# Shaping a nanobody against an archaeal cofactor biosynthesis protein

Our target was a dinitrogenase iron-molybdenum cofactor biosynthesis domain-containing protein from the archaeal group Nitrososphaerota. The site combined an acidic loop, the strands on either side of it, and a helix carrying both lysines and leucines.

The target sequence: MKDEILIDYVRIAVASDGKKGLEDVVSHVFGRAKTFTIIEIEDDHVKEVKVIENPGIKYRYGCGPIAVKTLVDLGVNVVIASEFGPSVSTILEQHGIKRHKSRSGLKIKDALKEFLTSSST

The starting binder, a nanobody of 124 residues: QVQLQESGGGLVQAGGSLRLSCTVSGRNISNRIFGWFRQAAGKGREFVAAMHWSSGRTYHTDSVKGRFTISKDSAKNTMYLQMNSLKPEDTAVYYCAHIILDPNDPDDVIALNWGQGTQVTVSS

A model of the two together, with the target as the first chain:
Amino acid sequence: MKDEILIDYVRIAVASDGKKGLEDVVSHVFGRAKTFTIIEIEDDHVKEVKVIENPGIKYRYGCGPIAVKTLVDLGVNVVIASEFGPSVSTILEQHGIKRHKSRSGLKIKDALKEFLTSSST
Amino acid sequence: QVQLQESGGGLVQAGGSLRLSCTVSGRNISNRIFGWFRQAAGKGREFVAAMHWSSGRTYHTDSVKGRFTISKDSAKNTMYLQMNSLKPEDTAVYYCAHIILDPNDPDDVIALNWGQGTQVTVSS
């Protein structure tokens, strides 16, 4: 049972469709999200909020694995999305990246609160 | 989850002083940020001050800067808000909270858990 990734440091990617940072909303799915909003939290400080375009969106097929590779290379520890496909789920687990299912349209700030309070138990 | 209990509220005359206490408990509090918020009647909760537990680094909203001081007693797991030069507009319920803070936007914090609140009333 592993909740320790949030104790002192976490890098979280949220599947999003815009560039509004914490005021943006959770996208419908992981692999076809237009952007990922990357939040780095260290010692209860927001250290960085960065928005990247999802490189997988350029492909008709296989966008999920490409998106996962990008997030792995960025050092992401947690992914928040409304849904995860089976292949994406497998690859994320293989890299030790935690998945947090949230609701499409929820503000990213609120999705973070939900994740952080569920993990502090 | 961190647990929080406020105390020390009461009635005080304008120009006076009051010290609020927040006892914190839970796992791994050393790298956590705890803050004070206040809520006046008919208003939303507003950030007042915060402190990163282990480093002691503090953050204050502009309206209380110079008048309010946040501190801690690590042996008692207690955070304090020393409020000096109190004004009637400081009247509010004061809450402590476990928060995530963006230093570039300290008024836009994510509060993870709240205490029950303590009333401060400043009379003229």

Every structure and binding effect here was predicted by a model, and none was measured in an experiment. Numbering runs sequentially along each chain, without an antibody scheme, and edits always refer to the binder.

At the start, the binder's CDR1 loop lay against target Ile7, Asp8 and Asp43 through His45, while CDR2 reached His45. CDR3 hydrogen-bonded to the backbone of target Asp44 and Val46, then crossed the helix bearing Lys109, Lys113 and Leu116. This design was our first lead.

## 1. p.Arg32Asn/p.Ile33Asn/p.Ile100Leu

Against the current lead, p.Arg32Asn/p.Ile33Asn/p.Ile100Leu was predicted to be far worse. Binder Arg32 had formed a salt bridge with target Asp44, and both isoleucines had rested against that same aspartate. The variant could not be placed reliably, so we could only infer that losing charge and nonpolar packing together was costly.

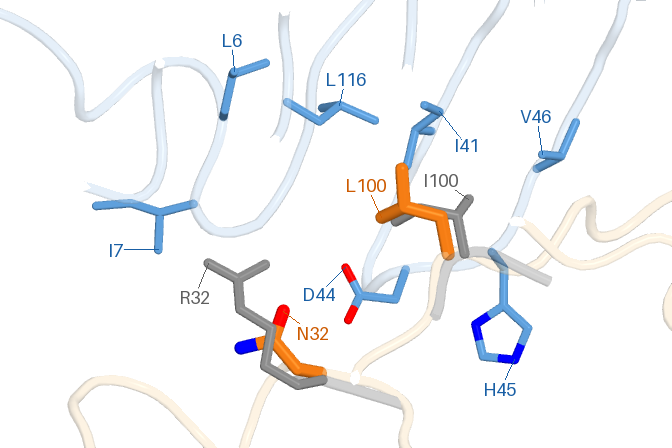
Binder p.Ile100Leu and p.Arg32Asn overlaid on the earlier pose near target Ile7, Asp44 and Leu116, with old side chains gray, new ones orange and target residues blue. The close-ups each come from a single predicted structure, whose polar contacts are dashed; the description keeps to bonds found in a majority of the models.

## 2. p.Tyr59Thr/p.Ile99His

With p.Tyr59Thr/p.Ile99His in place, the modelled binder fell far short of the current lead. Binder Tyr59 had hydrogen-bonded to target His45, whereas Ile99 had only grazed target Asp44. No dependable pose emerged. Threonine was probably too short to replace the tyrosine's bond, although the new histidine could also have disturbed CDR3.

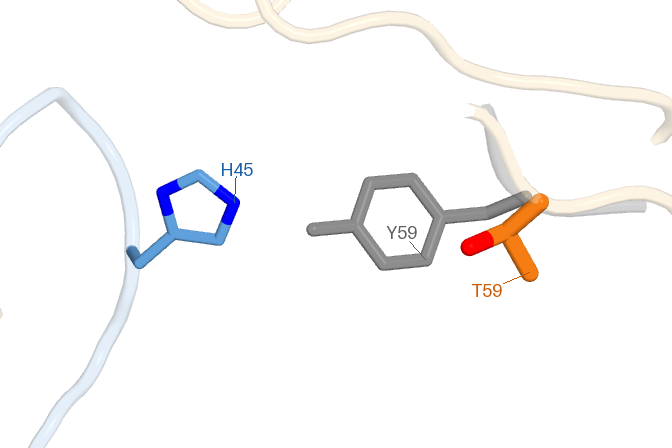
Binder p.Tyr59Thr beside target His45, overlaid on the earlier pose.

## 3. p.Arg32Lys/p.Ile99Val

For p.Arg32Lys/p.Ile99Val, predicted affinity was diminished versus the current lead. Binder Lys32 still touched target Asp44, but lost arginine's salt bridge to it and its hydrogen bond to the backbone of target Ile7. Binder position 99 stayed marginal to the interface. Positive charge alone thus seemed insufficient, perhaps because arginine's broad guanidinium group can serve two partners at once.

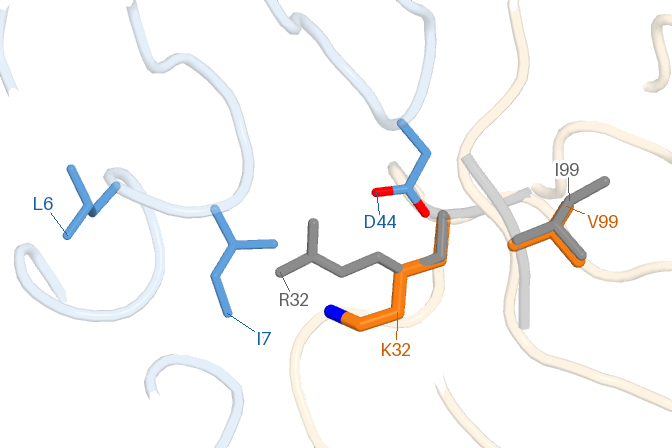
Binder p.Arg32Lys and p.Ile99Val with target Leu6, Ile7 and Asp44.

## 4. p.Tyr59Ser/p.Asp102Ser/p.Val109Trp

When p.Tyr59Ser/p.Asp102Ser/p.Val109Trp was introduced, the computed complex was far weaker, and its geometry was uncertain. Binder Asp102 had rested on target Val46, and binder Val109 had just brushed target Lys109. The tyrosine that bonded to target His45 was again removed, which made it a suspect, but the bulky tryptophan was another.

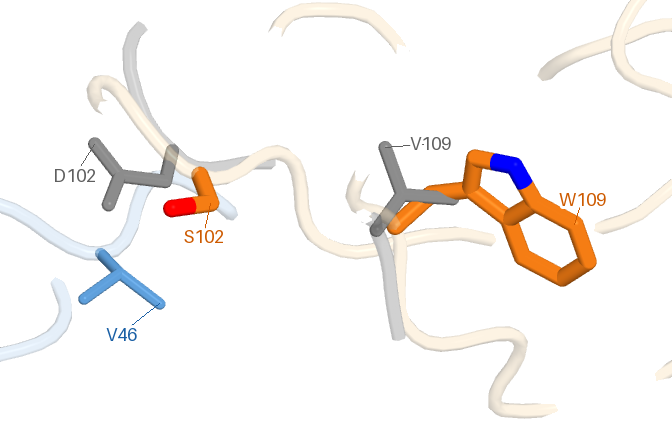
Binder p.Val109Trp and p.Asp102Ser with target Val46.

## 5. p.Leu101Pro/p.Asp102Leu/p.Pro103Ser

In silico, p.Leu101Pro/p.Asp102Leu/p.Pro103Ser sharply lowered the expected affinity, leaving no trustworthy pose. Binder Leu101 had paired its backbone with target Asp44 and Val46, and the next two residues had lain against Val46 and His45. Proline lacks a backbone amide hydrogen, so it plausibly broke this pairing, though its effect was not isolated.

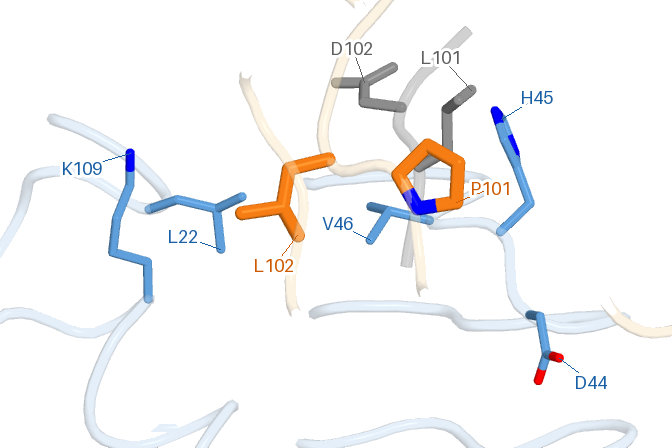
Binder p.Leu101Pro and p.Asp102Leu near target Asp44, His45 and Val46.

## 6. p.His52Asn/p.His98Gln

Compared with the current lead, p.His52Asn/p.His98Gln came out far worse in the prediction. Binder His52 had leaned on target His45, and binder His98 had hydrogen-bonded to target Asp44. Amides can also form hydrogen bonds, but may have lacked the rings' shape and reach. There was no reliable structure in which to check.

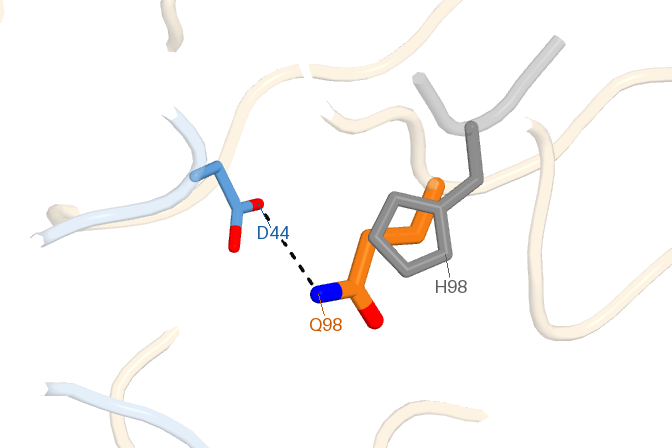
Binder p.His98Gln beside target Asp44.

## 7. p.Ile33Thr/p.Ile110Val

With p.Ile33Thr/p.Ile110Val, the binder was predicted to underperform the current lead by a wide margin. Its Ile33 had covered target Asp44 and His45, and its Ile110 had lain along target Lys109 and Lys113. Both edits trimmed nonpolar surface, a possible cause, but the variant's placement was too uncertain to say more.

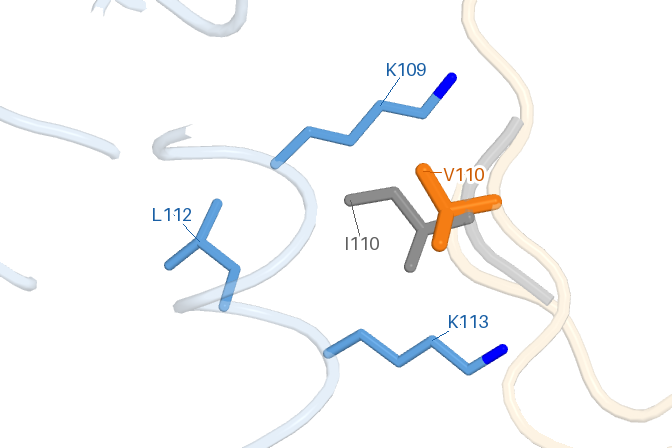
Binder p.Ile110Val overlaid on the earlier pose, with target Lys109, Leu112 and Lys113.

## 8. p.Asn31Arg/p.Leu112Tyr

The verdict on p.Asn31Arg/p.Leu112Tyr was lower predicted affinity. Binder Arg31 replaced a hydrogen bond to target Asp8 with salt bridges to Asp8 and Asp43. However, binder Tyr112 kept only target Leu116, where leucine had also reached Lys113 and Thr117, and packing around target His45 shifted. These changes apparently outweighed any benefit from the bridges, and the starting design remained the current lead.

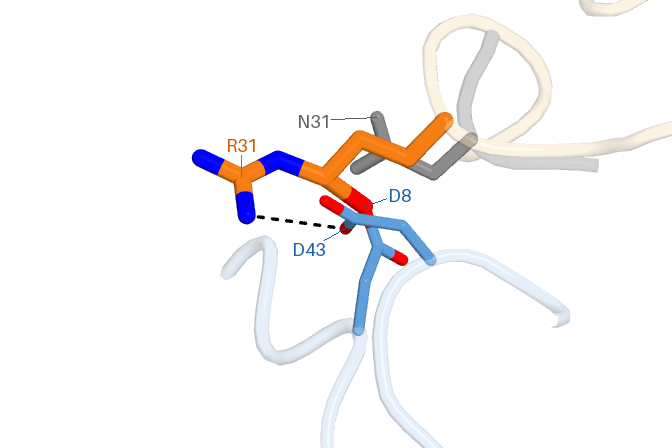
Binder p.Asn31Arg with target Asp8 and Asp43.

## 9. p.Asn31Arg/p.Ile99Val/p.Asp108Phe

When p.Asn31Arg/p.Ile99Val/p.Asp108Phe was introduced, the modelled complex was tighter, and this variant became the current lead. Binder Arg31 again bridged target Asp8 and Asp43, while Val99 hardly engaged the target. Binder Asp108 had paired with target Lys109 but sat near the like-charged Glu23. Phenylalanine instead settled against target Leu22, Val46 and Lys109.

Less repulsion, new nonpolar packing and the arginine's bridges could each have helped, together outweighing some lost contacts between binder residues 110 to 112 and the target's lysines.

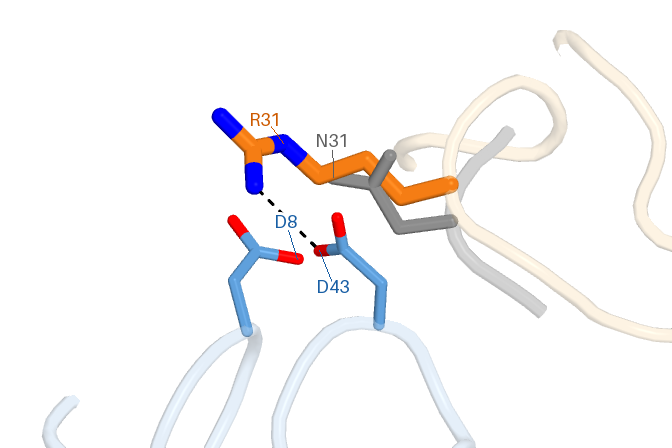
Target Asp8 and Asp43 beside binder p.Asn31Arg.

## 10. p.Arg32Pro/p.Ala111Val

In silico, p.Arg32Pro/p.Ala111Val was expected to lower affinity greatly, and it gave no convincing pose. Binder Ala111 had scarcely met the target helix, but Arg32 had held target Asp44 and the Ile7 backbone. Proline could supply neither interaction and might have bent CDR1, making it the likelier cause.

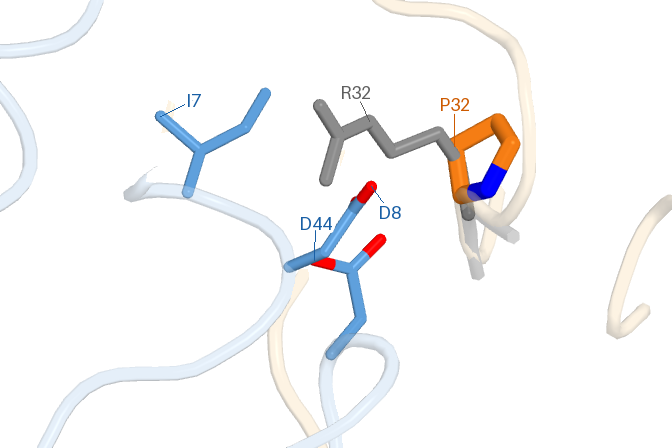
Binder p.Arg32Pro with target Ile7, Asp8 and Asp44.

## 11. p.Phe34Ile/p.Asp102Tyr

Against the current lead, p.Phe34Ile/p.Asp102Tyr was computed to be better, and both edits were carried forward. Binder Asp102 had touched target Val46, whereas tyrosine spread across Leu22, Val46 and Val49. An aromatic ring presumably suited that nonpolar patch better than a carboxylate did. Binder position 34 made no lasting target contact before or after, although an indirect effect remained possible.

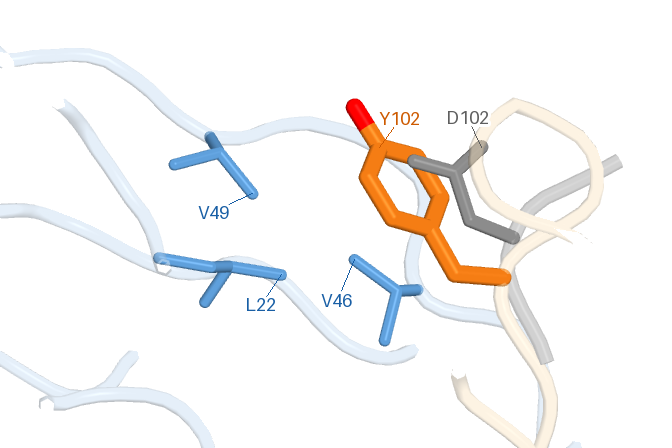
Binder p.Asp102Tyr with target Leu22, Val46 and Val49.

## 12. p.Ile33Arg/p.Leu112Tyr

With p.Ile33Arg/p.Leu112Tyr in place, predicted binding fell far below that of the current lead. Binder Arg33 added hydrogen bonds to target His45 and the Asp43 backbone, and binder Tyr112 left target Leu116 for Ile5, Thr117 and Asp44. Meanwhile, binder His52 and Tyr59 both lost hold of target His45, and binder Asn28 lost a bond to target Asp8. The larger side chains seemed to have gained contacts at the expense of more useful ones.

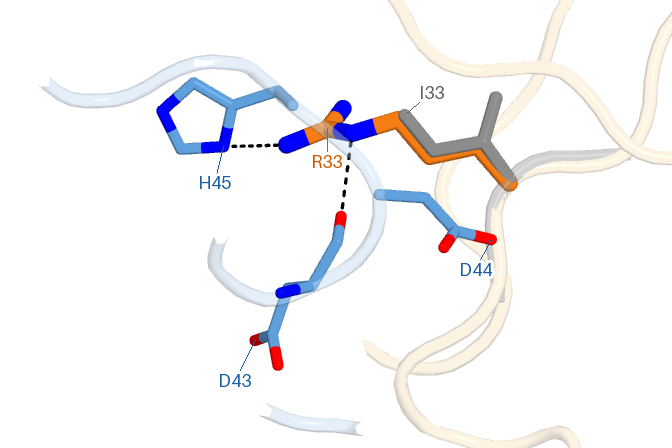
Binder p.Ile33Arg with target Asp43, Asp44 and His45.

## 13. p.Ile110Val/p.Leu112Thr

For p.Ile110Val/p.Leu112Thr, predicted affinity improved, and the variant became the current lead. Binder Val110 kept the contact with target Lys113. Binder Thr112 gave up target Leu116 to sit against Ser120, with a backbone hydrogen bond to it. Elsewhere, binder His98 and Ile100 gained packing against target Asp44 and Ile41, respectively, and binder Gln1 bonded to the Ser120 backbone.

Smaller side chains may have let the surfaces settle together. Since Val110 was tolerated here, Thr33 also became the stronger suspect in variant 7.

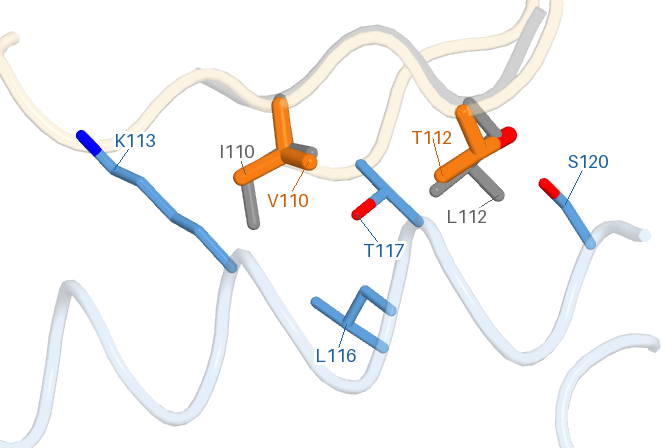
Binder p.Leu112Thr and p.Ile110Val with target Lys113, Leu116, Thr117 and Ser120.

## 14. p.Tyr102Val/p.Asp107Tyr/p.Phe108Glu

Once p.Tyr102Val/p.Asp107Tyr/p.Phe108Glu was introduced, the predicted complex was far weaker. In the current lead, binder Phe108 nestled among target Val46, Lys109, Leu112, Lys113 and Leu116. Glutamate kept only Lys113, forming a salt bridge. Binder Val102 no longer reached target Leu22 or Val49, and Tyr107 found no steady partner. New polar bonds apparently could not repay the loss of aromatic packing.

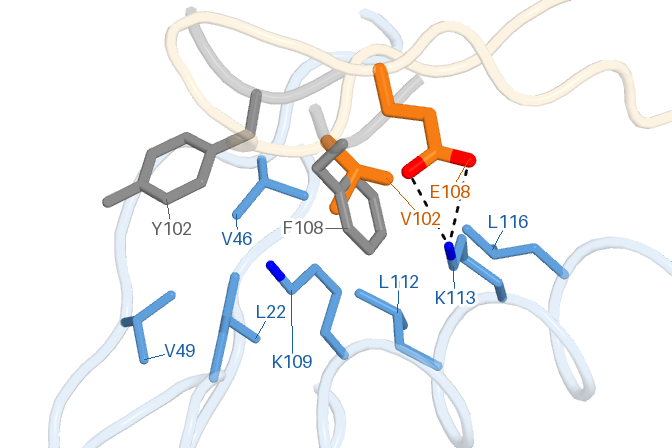
Binder p.Phe108Glu and p.Tyr102Val with target residues including Leu22, Val46, Val49 and Lys113.

## 15. p.Arg31Gly/p.Leu101Ile/p.Asp107Met

In silico, p.Arg31Gly/p.Leu101Ile/p.Asp107Met lowered the expected affinity. Binder Ile101 preserved the backbone pairing, and Met107 made no stable contact. Binder Gly31, however, surrendered the salt bridges to target Asp8 and Asp43, and neighboring Arg32 lost its packing against target Ile7. Removing the arginine was the most direct explanation, though it was not tested alone.

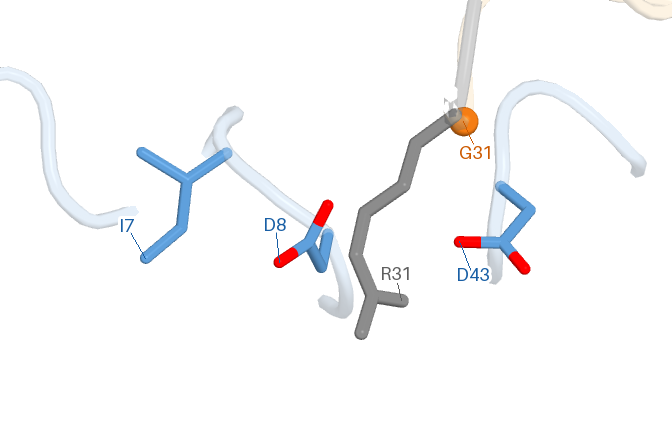
Binder p.Arg31Gly with target Ile7, Asp8 and Asp43.

## 16. p.Val110Tyr/p.Ala111Ser

Set beside the current lead, p.Val110Tyr/p.Ala111Ser was predicted to be far worse. Binder Tyr110 stayed on target Lys113 and added a bond to its backbone, while Ser111 had no consistent partner. Yet binder Phe108 traded target Lys113 for Leu22, binder Ile100 left target Ile41, and binder Asp105 lost its salt bridge to target Lys109. The large ring may have displaced other parts of CDR3.

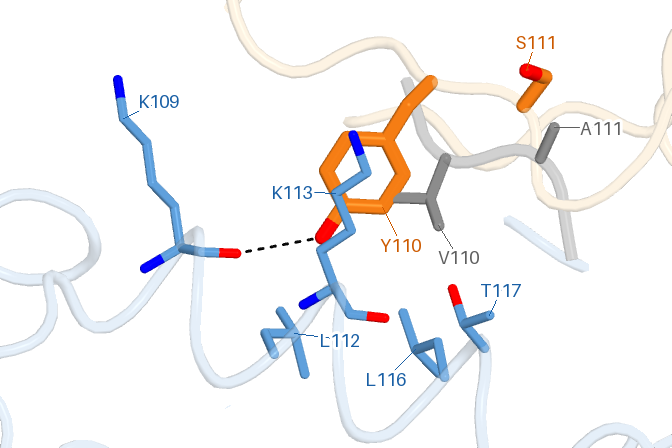
Binder p.Val110Tyr and p.Ala111Ser near target Lys109, Lys113 and Thr117.

## 17. p.Leu101Asp/p.Thr112Arg

With p.Leu101Asp/p.Thr112Arg in place, the modelled binder trailed far behind the current lead. Binder Asp101 kept the backbone pairing and added a bond to target His45, while Arg112 reached target Ile7, Leu116 and Ser120. However, binder Arg32 lost target Ile7, and binder His52 lost target His45. The long arginine may have crowded CDR1, and an added acid near target Asp44 may also have been unfavorable.

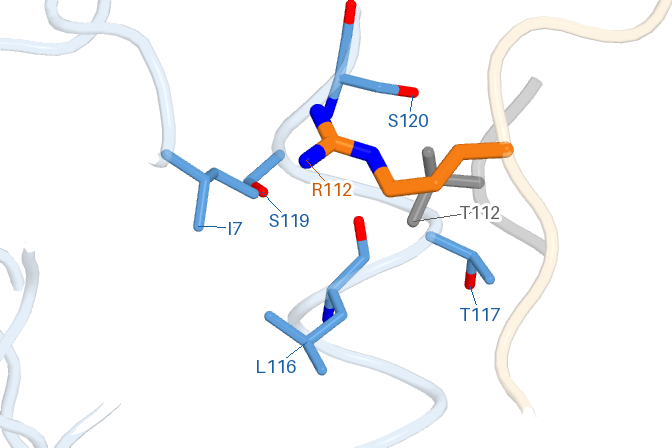
Binder p.Thr112Arg with target Ile7, Leu116 and Ser120.

## The final design and what the predictions favored

The best design was variant 13, predicted to bind far better than the start, with a confidently modelled interface. It had accumulated p.Asn31Arg/p.Phe34Ile/p.Ile99Val/p.Asp102Tyr/p.Asp108Phe/p.Ile110Val/p.Leu112Thr.

Its sequence: QVQLQESGGGLVQAGGSLRLSCTVSGRNISRRIIGWFRQAAGKGREFVAAMHWSSGRTYHTDSVKGRFTISKDSAKNTMYLQMNSLKPEDTAVYYCAHVILYPNDPDFVVATNWGQGTQVTVSS

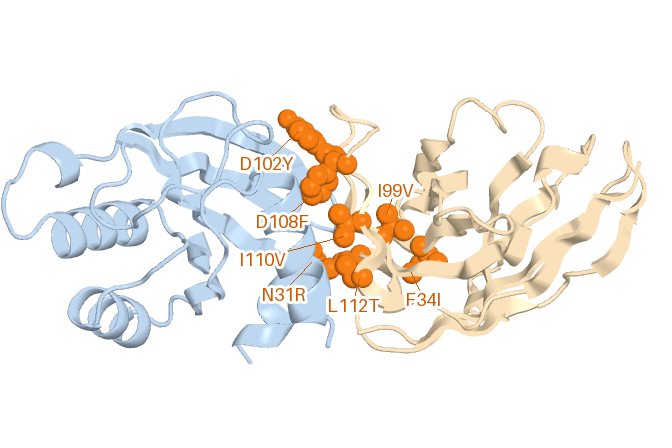
The whole final complex, with the target pale blue, the binder pale orange and side chains that differ from the start as orange spheres.

So what did this target want? The predictions favored an intact core around target Asp44 and His45, built from binder Arg32, Ile33, His52, Tyr59, His98 and Ile100, with the backbone of residue 101 paired to the target. Every variant that altered this core fared worse, although each carried several edits.

Around the core, they favored arginine at binder position 31, facing target Asp8 and Asp43, and aromatic rings at 102 and 108, covering the nonpolar surface from target Leu22 and Val49 across Val46 to the helix. At binder positions 110 and 112, they preferred compact residues, valine and threonine.

The predictions argued against proline at binder positions 32 and 101, acids on the nonpolar patch, and bulky side chains at 110 and 112. An added hydrogen bond or salt bridge was generally a poor trade when it came with losing the established contacts around target His45.